Scientist: I have a starting nanobody against an HPt domain-containing protein from Photobacterium.

The target sequence: MINYAAFSESMDNDEDMMSMIVELYSAEHGDDVARIKELYANNDMETLFQTVHSLKGVLLTLCEEQATMQLEAIEVLCKNGNKPAAPMIDQVLVEIEKVNQQVTTLPIAN

The nanobody: EVQLVESGGGVVQPGGSLRLSCAASGFTFSKYPMSWVRQAPGKGPEWVSYILSSGSRTRYADSVKGRFTISRDNSKNTLYLQMNSLRPEDTALYYCAKPSLREGPGGIGLSSQGTLVTVSS

Predicted structure:
Amino acid sequence: MINYAAFSESMDNDEDMMSMIVELYSAEHGDDVARIKELYANNDMETLFQTVHSLKGVLLTLCEEQATMQLEAIEVLCKNGNKPAAPMIDQVLVEIEKVNQQVTTLPIAN
Amino acid sequence: EVQLVESGGGVVQPGGSLRLSCAASGFTFSKYPMSWVRQAPGKGPEWVSYILSSGSRTRYADSVKGRFTISRDNSKNTLYLQMNSLRPEDTALYYCAKPSLREGPGGIGLSSQGTLVTVSS
């Protein structure tokens, strides 16, 4: 889940900039649950690594606290040539879905 | 292929008005915030304005607040900039941009080639 107070503080309470970042997250990463599922099922670990790396970077900017830690663990495994266990993937997808729901309810949401 | 094509630049006297248009293709325009950027001769890019995908929020540089209005028509995939009360210091190459987080927070993203606005007496 996004720590909204931390995100707002990191942006000096600039609601306009925060709204743009949240909207870009939805536009660029809103389909990442489906993308990660497909990449993992197809054993495309190189593209999975890049997708996870990109998503983690954006979630860190949003001050997200749970999916970022799990994406870090997945990213390290992929970088070392190891395939993440299916439960690790399933768990992070639950956290990403929570983020995708949360962004529709933020005070700066449309 | 993402394309942004702007029009509406030209020469105008101080106090005059111009309306810029930016036609977008190759991406889902209605999902993205859009921005206008300008570059005066011999200077770096200056961010002018942005608008959220729905048009619900806009922001302006202090130098243009109250004079410029950004708008969009998602049914036409078109971004607009209405420029009123133009000053000589507004002289610049104006271009529209599709922001992207892949270039970092606040990155300009993909931009058009630009249209020249000249404000001179």

How does it sit?

Colleague: It lies against a helical surface. Binder Pro33, Leu52, Pro99 and Leu101 cover a hydrophobic patch including target Met20, Leu24 and Val58, while binder Arg57 and Arg59 form salt bridges with target Asp16 and Asp14, respectively. Numbering is sequential along each chain, not an antibody scheme. All structures and binding outcomes here are computed, not measured.

Scientist: Call the best design so far the parent. What does the binder change Pro33→Met do?

Colleague: It is predicted to impair binding. Proline nestles against target Met20, Glu23 and Leu24, and the mutant cannot be placed reliably. A longer side chain may not fit.

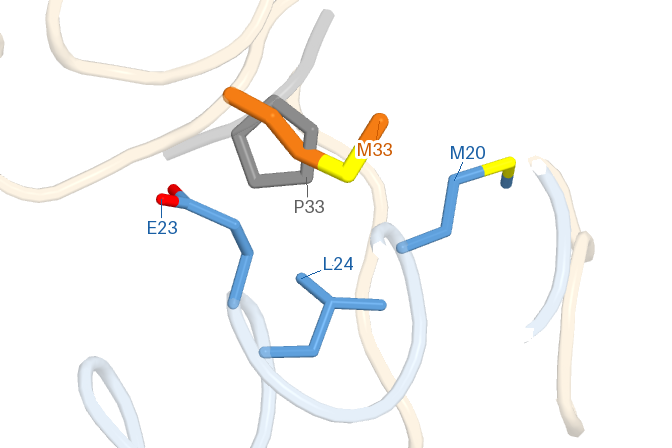
Pro33→Met beside target Met20, Glu23 and Leu24, with the old side chain gray, the new orange and the target blue. Only one of the repeated predictions is pictured each time, with dashes for its possible hydrogen bonds; the text follows the consensus of the predictions, so the two can differ.

Scientist: And Leu52→Ile with Pro105→Glu?

Colleague: Predicted affinity holds steady, so the parent stays. Position 52 trades target Ser19, Met20 and Glu23 for Asn110, and Glu105 approaches the like-charged target Glu28. New contacts from binder Arg102 may compensate.

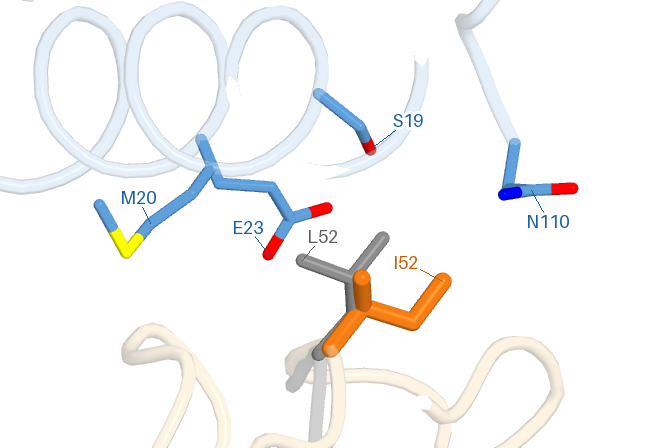
Leu52→Ile with target Ser19, Met20, Glu23 and Asn110.

Scientist: What about Gly109→Asp?

Colleague: Predicted binding is much the same, and the change is dropped. Neither residue makes lasting contact with the target.

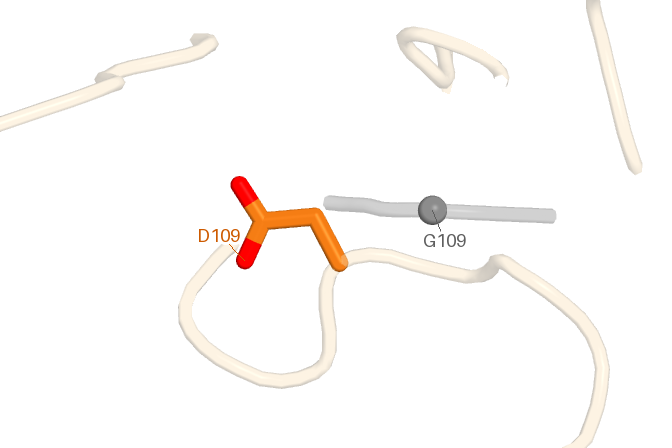
Gly109→Asp, with the old binder overlaid on the new pose.

Scientist: Pro33→His together with Leu52→Trp?

Colleague: Predicted affinity falls sharply, and the mutant's placement is uncertain. Both original residues touch target Met20 and Glu23, so larger rings could crowd that helix, though neither change can be singled out.

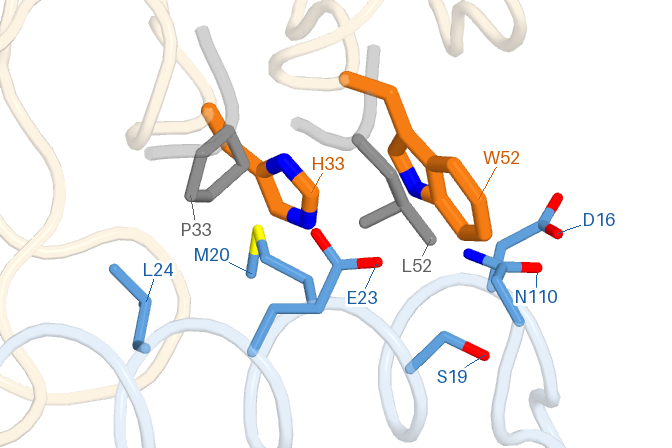
Pro33→His and Leu52→Trp near target Met20, Glu23 and Leu24.

Scientist: How does Leu101→Lys fare?

Colleague: It is predicted to impair binding severely, leaving no dependable arrangement. Leucine rests on target Leu24 and Val58, where burying a charge is probably costly.

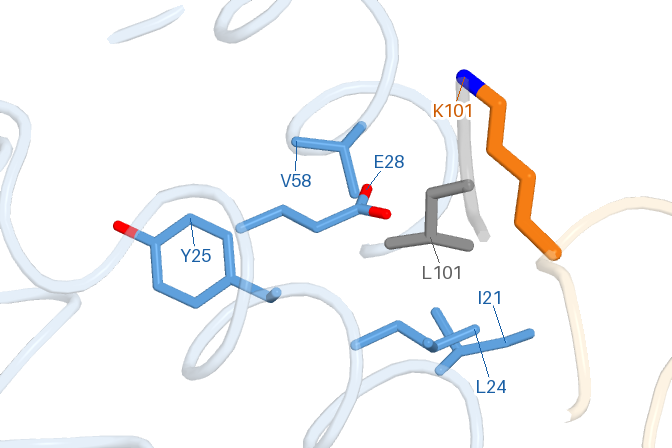
Leu101→Lys near target Leu24, Glu28 and Val58.

Scientist: And Gly106→Leu?

Colleague: Predicted affinity rises, making this mutant the parent. Glycine has no steady partner, whereas leucine reaches target Met17, plausibly extending the hydrophobic interface.

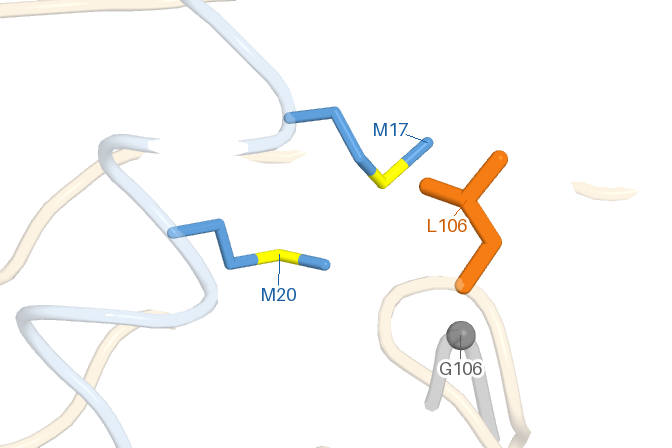
Gly106→Leu with target Met17 and Met20.

Scientist: What happens with Arg57→Trp?

Colleague: Predicted affinity falls steeply. Arginine pairs with target Asp16 and hydrogen-bonds to target Ser19. Tryptophan cannot supply the charge, which may be partly why no reliable complex emerges.

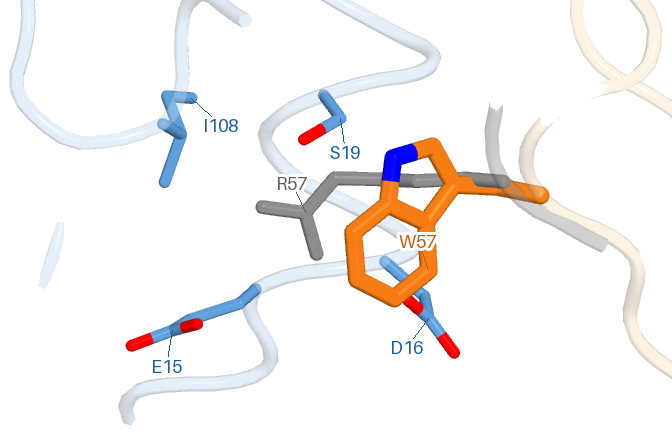
Arg57→Trp near target Asp16, Ser19 and Ile108.

Scientist: And Tyr32→Trp?

Colleague: Predicted binding hardly moves, so tyrosine stays. Its hydrogen bond to the backbone of target Ala27 gives way to broader packing across target Leu24, Ala27 and Glu28, apparently an even trade.

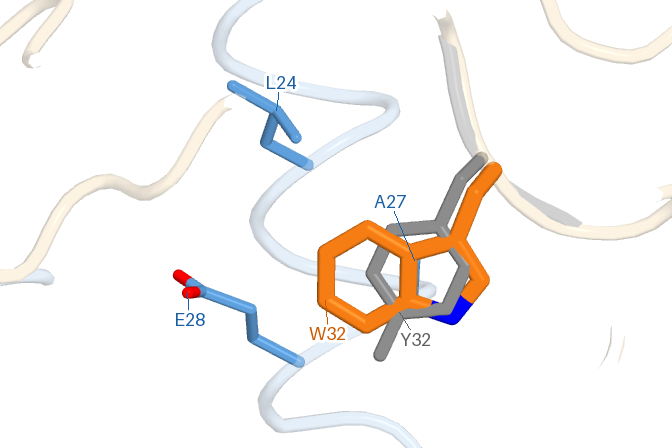
Tyr32→Trp with target Leu24, Ala27 and Glu28.

Scientist: Suppose Arg57→Gln, Arg59→Tyr and Ser100→Gly come together?

Colleague: They are predicted to impair binding greatly, and the docking becomes uncertain. Ser100 only grazes the target, so losing the arginines' salt bridges to target Asp16 and Asp14 is a plausible, unisolated cause.

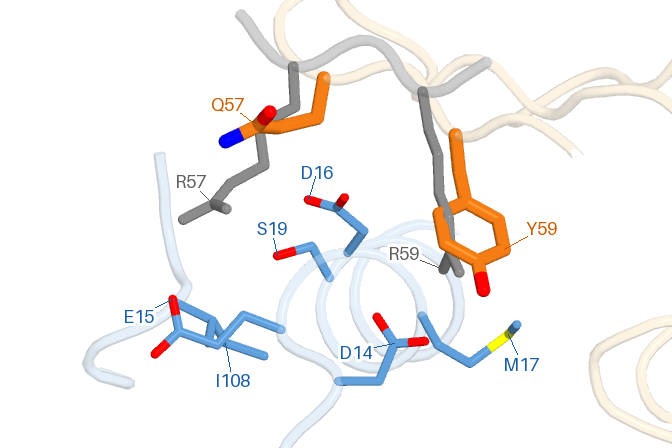
Arg57→Gln and Arg59→Tyr near target Asp14, Asp16 and Ser19.

Scientist: What of Ser54→Asp, Leu101→Ile and Leu106→Ile?

Colleague: Predicted affinity stays level, and the parent remains. Ile101 adds a backbone hydrogen bond to target Glu28, and position 106 shifts from target Met17 to Met20 and Leu24. Binder Asp54 sits near target Glu23, where repulsion might cancel any gain.

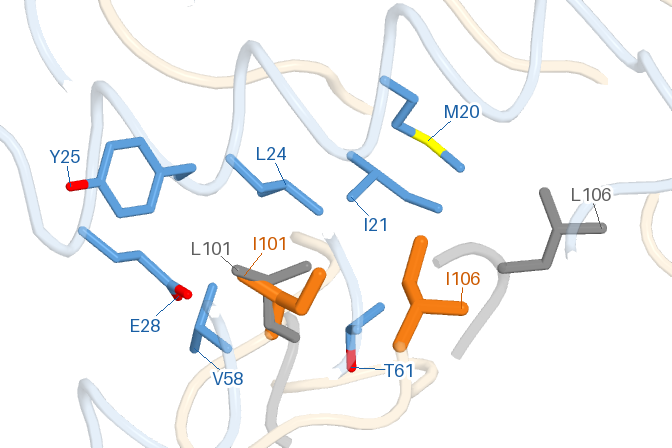
Leu101→Ile and Leu106→Ile near target Met20, Leu24, Glu28 and Val58.

Scientist: Arg57→Lys with Arg59→Tyr?

Colleague: This pair is predicted to impair binding. Both salt bridges disappear: lysine only brushes target Ile108 and Asn110, while tyrosine leans on target Asp16. Keeping a positive charge at 57 seems insufficient here.

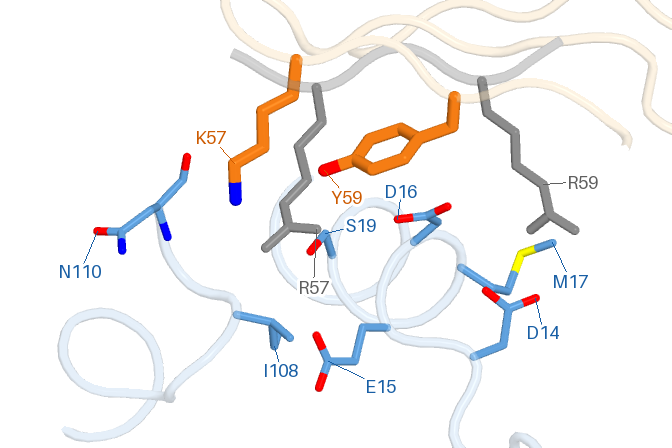
Arg57→Lys and Arg59→Tyr near target Asp14, Asp16, Ile108 and Asn110.

Scientist: How about Leu52→Thr?

Colleague: Predicted affinity falls. Leucine spans target Ser19, Met20 and Glu23, but threonine keeps only the last, and binder Tyr50 loses target Asp16. The smaller, polar residue probably leaves that stretch poorly covered.

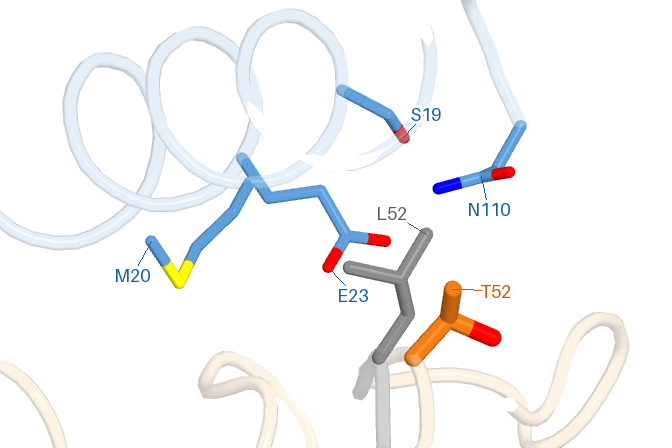
Leu52→Thr near target Ser19, Met20 and Glu23.

Scientist: And Pro33→Leu with Pro99→Tyr?

Colleague: A large fall in affinity is predicted, with no trustworthy placement. Both prolines lie against target Leu24. Their replacements may crowd it or alter the binder's loop shapes.

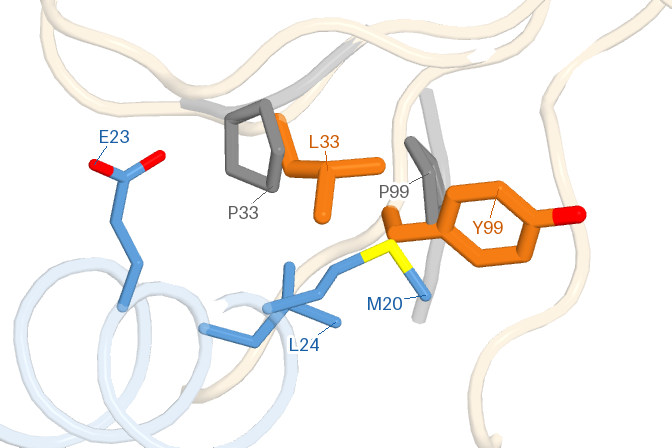
Pro33→Leu and Pro99→Tyr overlaid on the parent's pose, with target Met20, Glu23 and Leu24.

Scientist: What does Leu101→Ile do alone?

Colleague: It is predicted to improve binding and is carried forward. Isoleucine keeps target Ile21, Leu24 and Val58, adding target Tyr25 and a backbone hydrogen bond to target Glu28. Binder Arg102 and Gly104 also gain backbone hydrogen bonds, suggesting that branching nearer the backbone settles this loop.

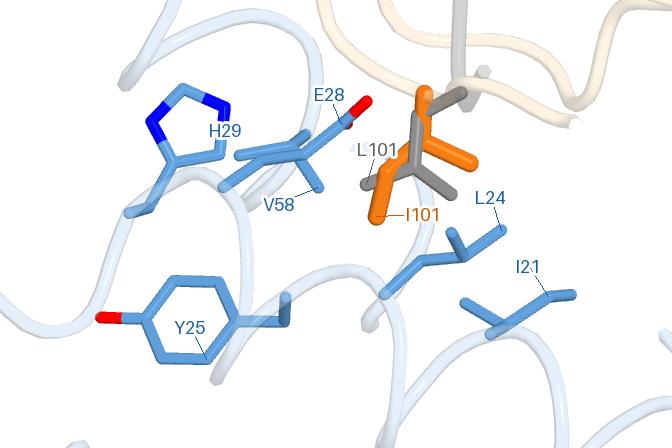
Leu101→Ile among target Ile21, Leu24, Tyr25, Glu28 and Val58.

Scientist: Leu52→Tyr plus Ser56→Gln?

Colleague: Predicted affinity falls a long way. Tyrosine hydrogen-bonds to target Ser19 but loses target Met20, and binder Arg57 loses its bonds to target Asp16 and Ser19. Position 56 has little contact either way, so the ring may be displacing the arginine.

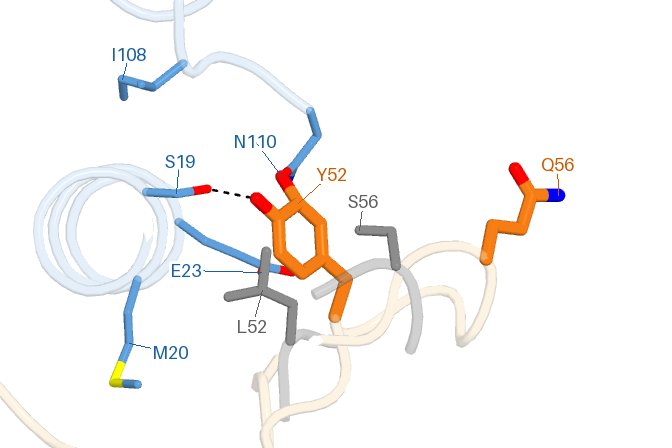
Leu52→Tyr and Ser56→Gln near target Ser19, Met20, Glu23 and Asn110.

Scientist: What about Lys31→Arg, Tyr50→Phe and Arg102→His?

Colleague: Together they are predicted to improve binding, giving a new parent. Phenylalanine gives up hydrogen bonds to the backbone of target Asp16 and Met17 but lies against both. Histidine hydrogen-bonds to target His29 and Ser54, replacing arginine's backbone bonds to target Glu28 and Ser54. Position 31 remains peripheral, though the credit cannot be divided.

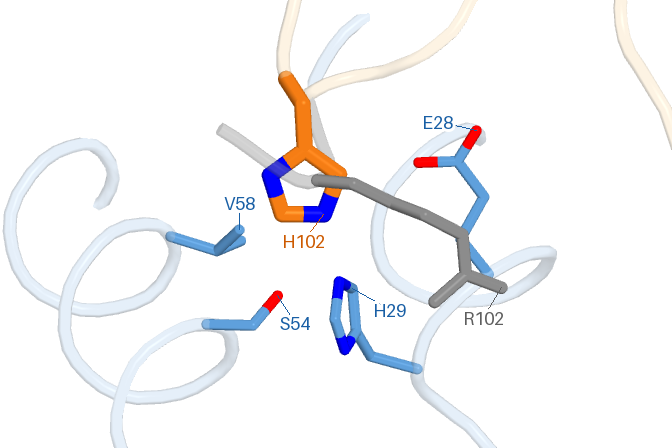
Arg102→His with target Glu28, His29, Ser54 and Val58.

Scientist: And Leu52→Gly with Arg59→Trp?

Colleague: Predicted affinity rises, and both changes are kept. Position 59 surrenders salt bridges to target Asp14 and Asp16, but tryptophan hydrogen-bonds to the latter and covers target Ser19, Met20 and Glu23, the surface leucine vacates. Glycine may make room for the ring, although neither change appears alone.

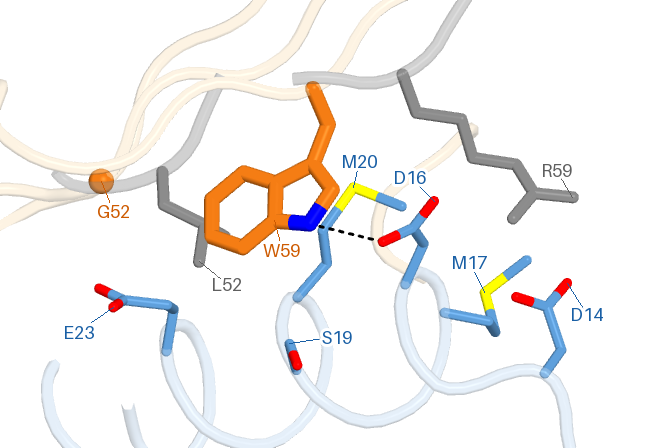
Leu52→Gly and Arg59→Trp near target Asp16, Ser19, Met20 and Glu23.

Scientist: How do Arg31→Ile and Pro105→Tyr fare?

Colleague: They are predicted to impair binding. In this parent, binder Arg31 bonds to the backbone of target Ala27 and pairs with target Asp31, while Pro105 nestles among target Met17, Met20, Ile21 and Leu24. Both replacements make only glancing contact, so either loss could matter.

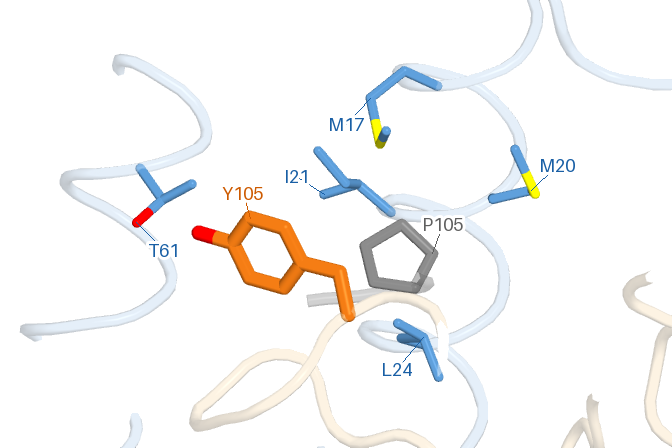
Pro105→Tyr near target Met17, Met20, Ile21 and Leu24.

Scientist: And Arg57→Ile?

Colleague: Predicted affinity falls heavily. Arginine now hydrogen-bonds to the backbone of target Ile108 and Ala109. Isoleucine touches target Met20 and Asn110, but its side chain cannot make those bonds, and binder Trp59 loses its bond to target Asp16. Packing apparently cannot replace these polar links.

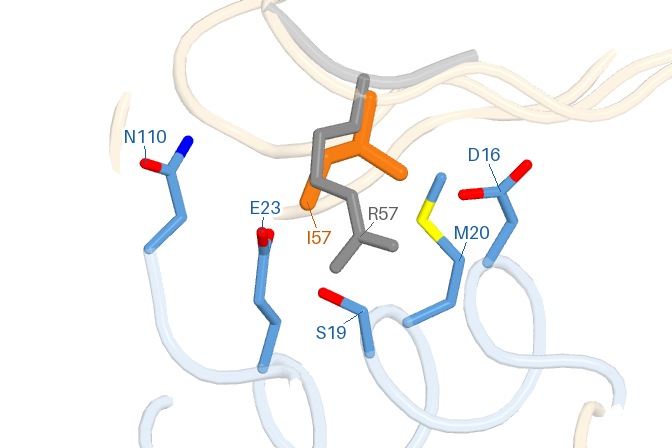
Arg57→Ile near target Asp16, Met20 and Asn110, with the old binder overlaid on the new pose.

Scientist: Which design comes out best?

Colleague: The one carrying Lys31→Arg, Tyr50→Phe, Leu52→Gly, Arg59→Trp, Leu101→Ile, Arg102→His and Gly106→Leu. It is predicted to bind far better than the start, with a confidently modelled interface.

Its sequence: EVQLVESGGGVVQPGGSLRLSCAASGFTFSRYPMSWVRQAPGKGPEWVSFIGSSGSRTWYADSVKGRFTISRDNSKNTLYLQMNSLRPEDTALYYCAKPSIHEGPLGIGLSSQGTLVTVSS

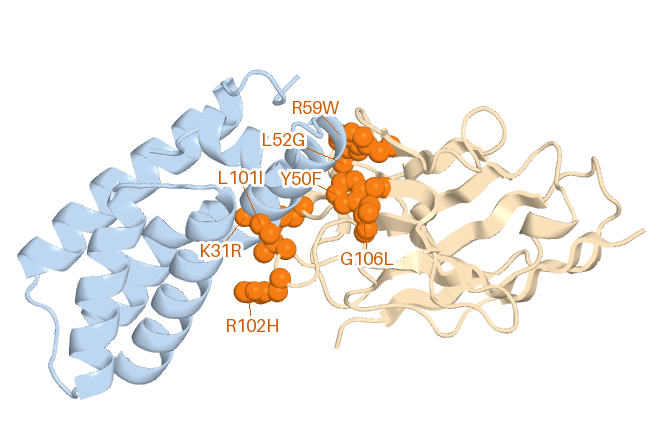
The final complex, with the target pale blue, the binder pale orange and side chains differing from the start as orange spheres.

Scientist: So what does this target want from a binder?

Colleague: The predictions favor fitted hydrophobic cover over target Met17, Met20, Leu24 and Val58. The binder supplies it through compact prolines at 33, 99 and 105, isoleucine at 101, leucine at 106, and aromatic rings at 50 and 59, with Trp59 accompanied by Gly52. Around that patch they favor polar links, especially from Arg57, whose replacement lowers predicted affinity in every mutant tried, and probably from Arg31.

They disfavor larger residues at 33, lysine at 101, and combinations putting a large ring at 52. Shrinking 52 or removing the charge at 59 looks favorable only in the pairing where tryptophan takes over the packing against the helix.